Reviewing an antibody Fv against a RelE/ParE family toxin

A lone tryptophan stands out in the binding site of this target, a type II toxin-antitoxin system RelE/ParE family toxin from Streptosporangiales. It shares the site's strands with glutamates, an arginine and several aliphatic residues. All structures and binding effects described here are computed, not measured.

Target sequence: MSDEEAGLWPVVPSEIVSDTLADPKASPEVFSAVAALTVEICENPWLVGSDHLGEDPDWREIIIPKGYGIAEYRINRADHNVILTRIVLF

Starting Fv: VH: QVQLLESGGGLVQPGRSLRLSCAASGFTFSNYDMHWVRQPPGKGLEWVSGSNRNGGRKVYADSVKGRFTISRDSAKNSLHLQMNSLRVEDTALYYCAKDRVGLDPPSNVRITFDIWGQGTMVTVSS VL: AIRMTQSPSSLSASVGDRVTITCRASQSVYPLLNWYQQKPGKAPNLLIYAADNLQSGVPSRFSGSGSGTDFTLTISSLQPEDFATYYCQQGLSYPVTFGGGTKVEIK

Numbering is sequential along each chain. Binder residues are marked VH or VL, and the others belong to the target. At the start, VH Arg110 in CDR-H3 pairs with Glu61 and Glu72, CDR-H2 lies against Leu53 and Trp59, and CDR-L1 covers Val88 and the terminal Phe90.

The first candidate changes VH Arg57 to Glu and VH Val59 to Phe in CDR-H2, and VL Tyr94 to Trp in CDR-L3. The arginine rests on Leu53 and Trp59 and forms a salt bridge with Glu72. The other two graze Leu53, and the valine also Gly54. My read of the prediction is a probable loss in affinity. No reliable pose emerges. An acid facing Glu72 could be repelled, but the two bulkier side chains may share the blame.

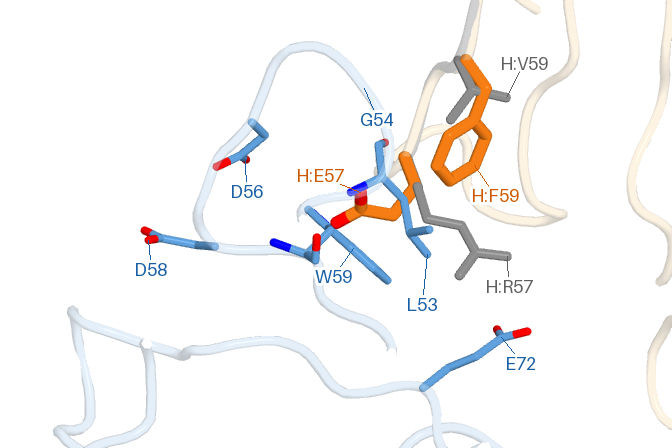
VH Arg57 to Glu and VH Val59 to Phe overlaid on the earlier pose, with old side chains gray, new ones orange, and target residues including Leu53, Trp59 and Glu72 blue. Throughout, dashed lines are the polar contacts of just the one model drawn; the text follows the consensus of the predictions, so the two can differ.

The next candidate combines VH Gly56 to Phe, VH Leu103 to Met and VH Arg110 to Asp. The glycine backbone hydrogen-bonds to Trp59, the leucine brushes Ile16, and the arginine lies across Ile70 and Val88 while pairing with both glutamates. Against the working design, the set is predicted to make a poorer binder. Its placement is uncertain. Charge reversal beside the glutamates is a plausible cause, though it is not tested alone.

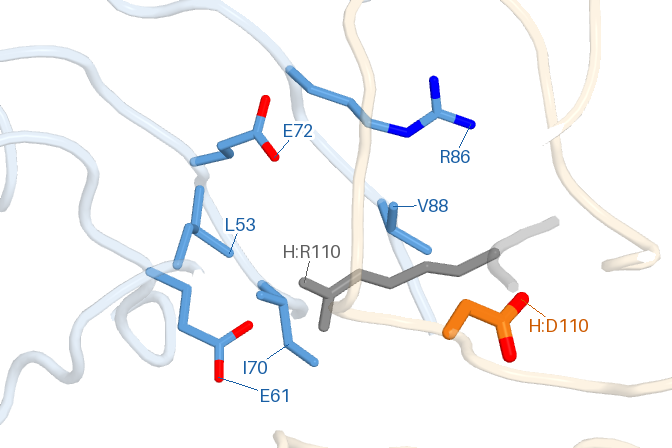
VH Arg110 to Asp, with target Glu61, Ile70, Glu72 and Val88.

VH Asp33 to Leu in CDR-H1 comes with VH Gly55 to Ala in CDR-H2. Neither original residue has a steady target contact. As modelled, the pair probably improves binding, and it enters the working design. Neither new residue has a steady contact either, but VH Pro105 now meets Arg86, and VL Tyr30 meets Ile63 and Phe90. The benefit may be an indirect shift in how the loops sit, and cannot be assigned to either substitution.

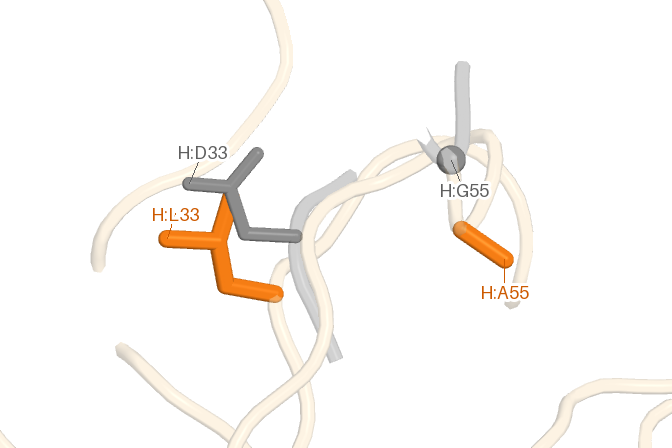
VH Asp33 to Leu and VH Gly55 to Ala, with no target residue near enough to draw.

Another candidate makes VH Arg53 to Trp and VH Val109 to Thr. The arginine has no lasting contact, while the valine, in CDR-H3, hydrogen-bonds through its backbone to Arg86. Predicted affinity after these substitutions is sharply reduced. There is no trustworthy pose to explain why, and threonine could in principle make the same backbone bond.

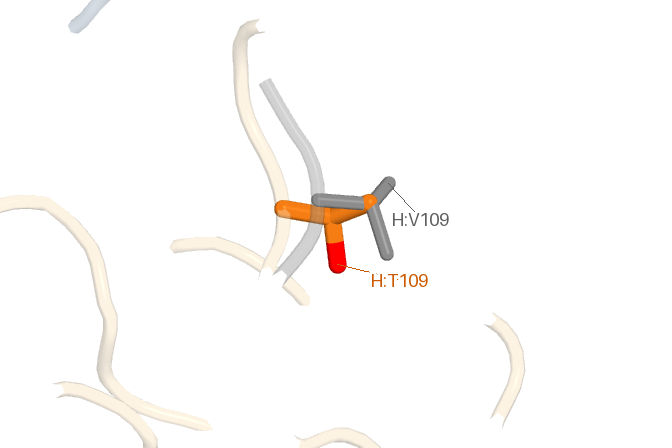
VH Val109 to Thr overlaid on the earlier pose, with no target residue in drawing range.

VH Asn52 to Asp, VH Arg57 to Phe and VH Pro106 to Leu are tried together. The asparagine holds no steady contact, the arginine now rests only on Leu53 and Trp59, and the proline skims Arg86. I read the prediction as a probable large loss in affinity. The complex cannot be modelled with confidence. Losing the proline may disturb CDR-H3, but this candidate cannot separate the three effects.

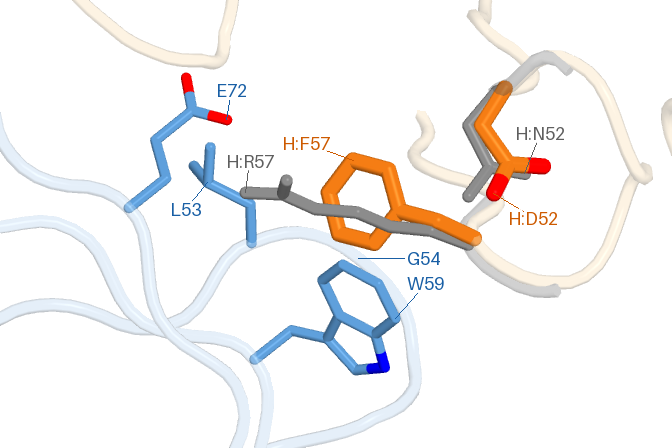
VH Arg57 to Phe and VH Asn52 to Asp overlaid on the earlier pose, with target Leu53, Gly54, Trp59 and Glu72.

Within CDR-H2, the next candidate changes VH Arg53 to Tyr, VH Asn54 to Ile and VH Arg57 to Phe. Only the last of the old residues has steady contacts, with Leu53 and Trp59. Compared with the working design, this is predicted to be a better binder, and all three are kept. VH Phe57 lies against Leu53, Gly54 and Trp59, while the other two still make no steady contact. An aromatic ring plausibly suits this nonpolar patch, although the credit belongs to the group, and the same ring did not rescue the previous candidate.

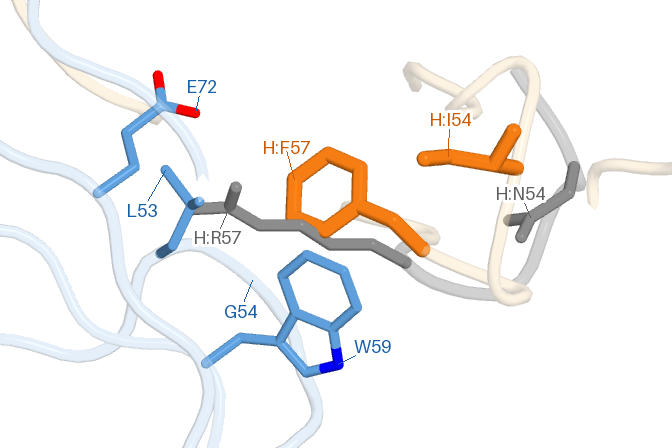
VH Arg57 to Phe and VH Asn54 to Ile, with target Leu53, Gly54, Trp59 and Glu72.

VH Phe57 to Lys is then paired with VL Ser93 to Asp. The ring covers the patch just described, and the serine, in CDR-L3, lightly touches Glu61. By the computation, the pair probably impairs binding severely. No dependable pose results. Lysine would give up the ring's broad surface, and aspartate would bring negative charge near Glu61, so either could be responsible.

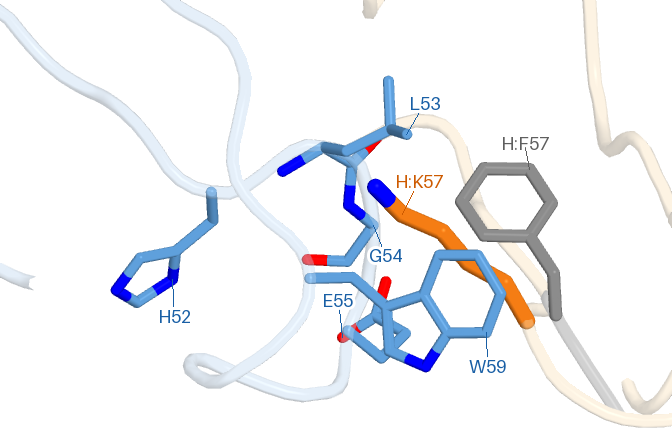
VH Phe57 to Lys overlaid on the earlier pose, with target Leu53, Gly54, Glu55 and Trp59.

VH Asn52 to Asp returns, now with VH Leu103 to Ser. The asparagine has no steady partner, and the leucine only brushes Ile16. Modelled affinity after this pair is improved, and both are carried forward. VH Asp52 forms a salt bridge with Arg86, while VH Ser103 still grazes Ile16. VH Pro105 moves from Arg86 to Ile16, and backbone hydrogen bonds from VH Lys58 to Glu55 and VH Pro106 to Arg86 disappear. The new charge pair may outweigh those losses, though the serine could also contribute.

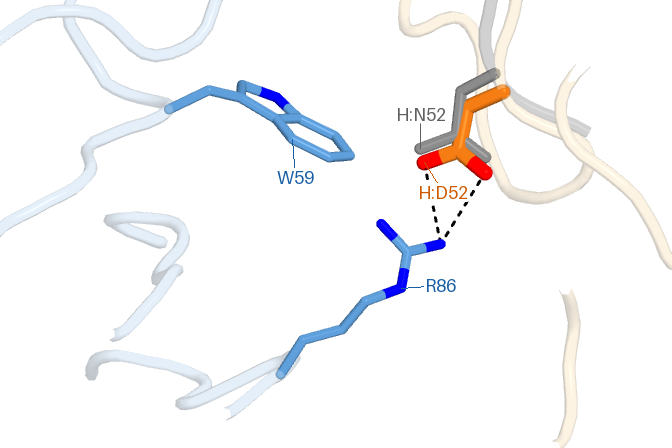
VH Asn52 to Asp, with target Trp59 and Arg86.

The following candidate makes VH Ala55 to Met and VH Arg110 to Ile. The alanine by now sits against Trp59, and the arginine retains its hold on Glu61, Glu72, Ile70 and Val88. My reading is a probable steep loss in computed affinity. The binding geometry is unresolved. Isoleucine, like aspartate earlier, cannot pair with the glutamates, which suggests the positive charge matters, but methionine might also crowd Trp59.

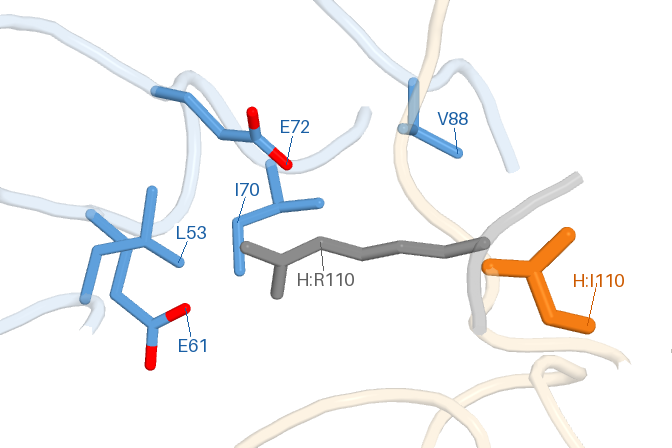
VH Arg110 to Ile overlaid on the earlier pose, with target Glu61, Ile70, Glu72 and Val88.

In CDR-H3, VH Gly102 to Phe, VH Pro106 to Leu and VH Asn108 to Gln come together. The glycine grazes Ile16 and Arg86, the proline has no steady contact, and the asparagine skims Val88 and Leu89. Against the working design, the result is predicted to be a much poorer binder. With no credible pose to inspect, a distorted loop is only a guess.

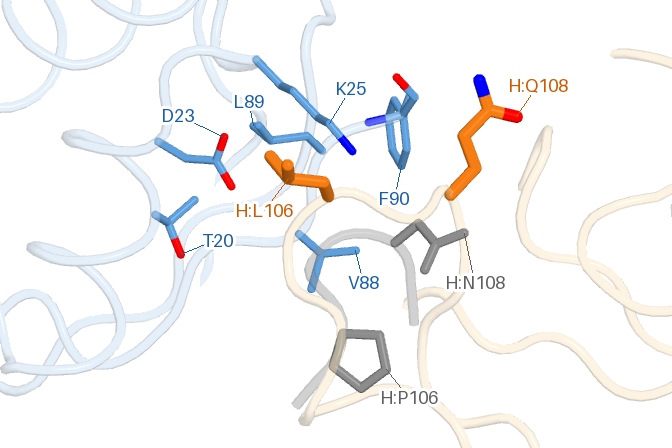
VH Asn108 to Gln and VH Pro106 to Leu, with target Thr20, Asp23, Val88 and Leu89.

VH Gly102 to Phe is next tried alone, at the same spot beside Ile16 and Arg86. In the model it probably impairs binding greatly. The ring makes only glancing contact with Ile16, and VL Tyr30 loses Ile63 and Phe90. Since the effect reaches the other chain, the added bulk or lost glycine flexibility may shift how the whole Fv sits.

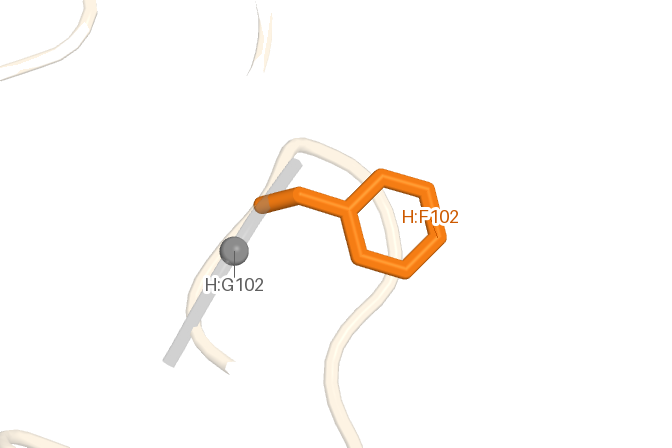
VH Gly102 to Phe, with no target residue close enough to show.

VH Pro106 to Leu is also isolated, replacing a residue with no steady target contact. Expected affinity after this substitution is reduced. The leucine reaches Asp23, but the backbone hydrogen bond between VH Ser107 and Leu89 is lost. Proline probably shapes the loop for that bond, and its removal may have hurt both earlier candidates that carried this leucine.

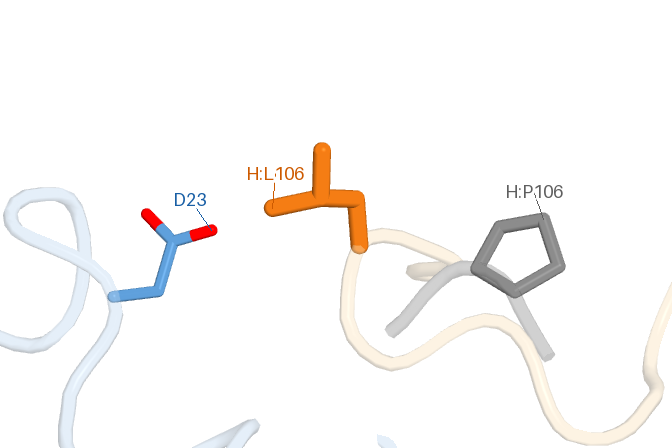
VH Pro106 to Leu, with target Asp23.

In CDR-L1, VL Pro31 to Ile replaces a residue resting against Phe90. My read of this prediction is probably no real difference, and the proline stays. Isoleucine makes the same contact, which suggests that either nonpolar side chain serves the target's ring.

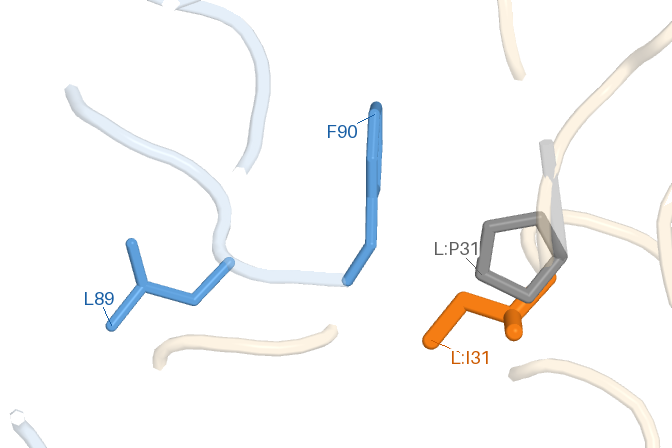
VL Pro31 to Ile, with target Leu89 and Phe90.

VH Ser107 to Gly removes the side chain from the residue whose backbone pairs with that of Leu89. Relative to the working design, it is predicted to leave a far poorer binder. The hydrogen bond survives, so the contacts do not explain the result. Glycine may make the loop more flexible and costlier to order on binding.

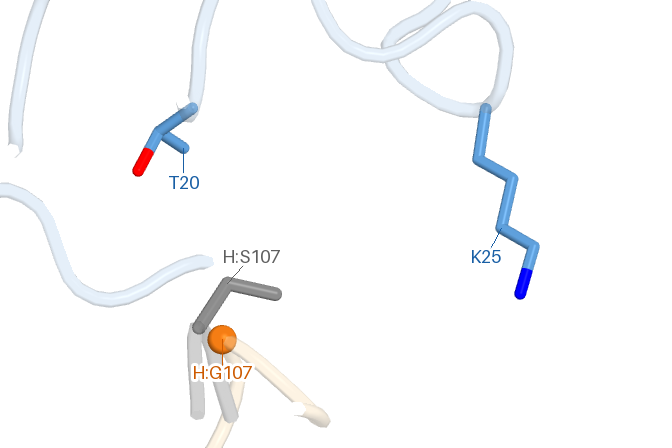
VH Ser107 to Gly, with target Thr20 and Lys25.

VH Leu33 to Asp restores the starting residue where leucine now just reaches Arg86. As computed, it probably improves binding, and it is kept. The aspartate forms a salt bridge with Arg86. Backbone hydrogen bonds appear from VH Gly56 to Trp59 and VH Gly102 to Arg86, and VL Tyr30 gains Gly67, while VH Ala55 leaves Trp59. This aspartate had no steady contact at the start, so the intervening substitutions may have brought Arg86 within its reach.

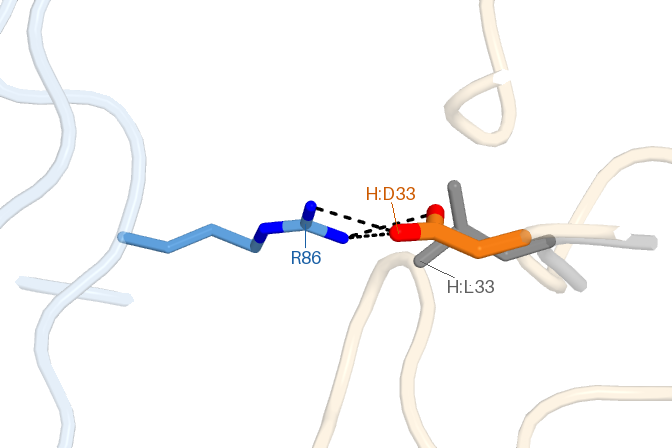
VH Leu33 to Asp, with target Arg86.

That candidate is the best overall. It has a confidently modelled interface and is predicted to bind far better than the start. It carries VH Asp52, VH Tyr53, VH Ile54, VH Ala55, VH Phe57 and VH Ser103, with VL unchanged.

Final Fv: VH: QVQLLESGGGLVQPGRSLRLSCAASGFTFSNYDMHWVRQPPGKGLEWVSGSDYIAGFKVYADSVKGRFTISRDSAKNSLHLQMNSLRVEDTALYYCAKDRVGSDPPSNVRITFDIWGQGTMVTVSS VL: AIRMTQSPSSLSASVGDRVTITCRASQSVYPLLNWYQQKPGKAPNLLIYAADNLQSGVPSRFSGSGSGTDFTLTISSLQPEDFATYYCQQGLSYPVTFGGGTKVEIK

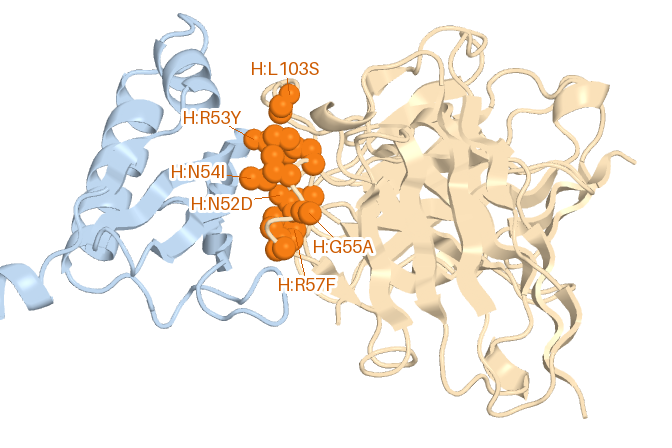
The final complex, with the target pale blue, the binder pale orange and side chains that differ from the start as orange spheres.

The predictions favor a binder that answers both charges on the target's strands, with arginine at VH 110 for Glu61 and Glu72, and aspartate at VH 33 for Arg86. The case for VH Asp52 is weaker, since it is never isolated and its salt bridge is not among the final contacts. Nonpolar packing completes the interface, with VH Phe57 on Leu53 and Trp59, and VL Tyr30, VL Pro31 and VL Leu32 around Phe90. Isoleucine serves about equally at VL 31.

They also favor keeping VH Gly102, VH Pro106 and VH Ser107, which appear to shape CDR-H3 for its backbone bonds to Arg86 and Leu89. Single substitutions argue against bulk at the first, leucine at the second and glycine at the third. Combined substitutions argue, less firmly, against removing VH Arg110 or placing glutamate or lysine at VH 57.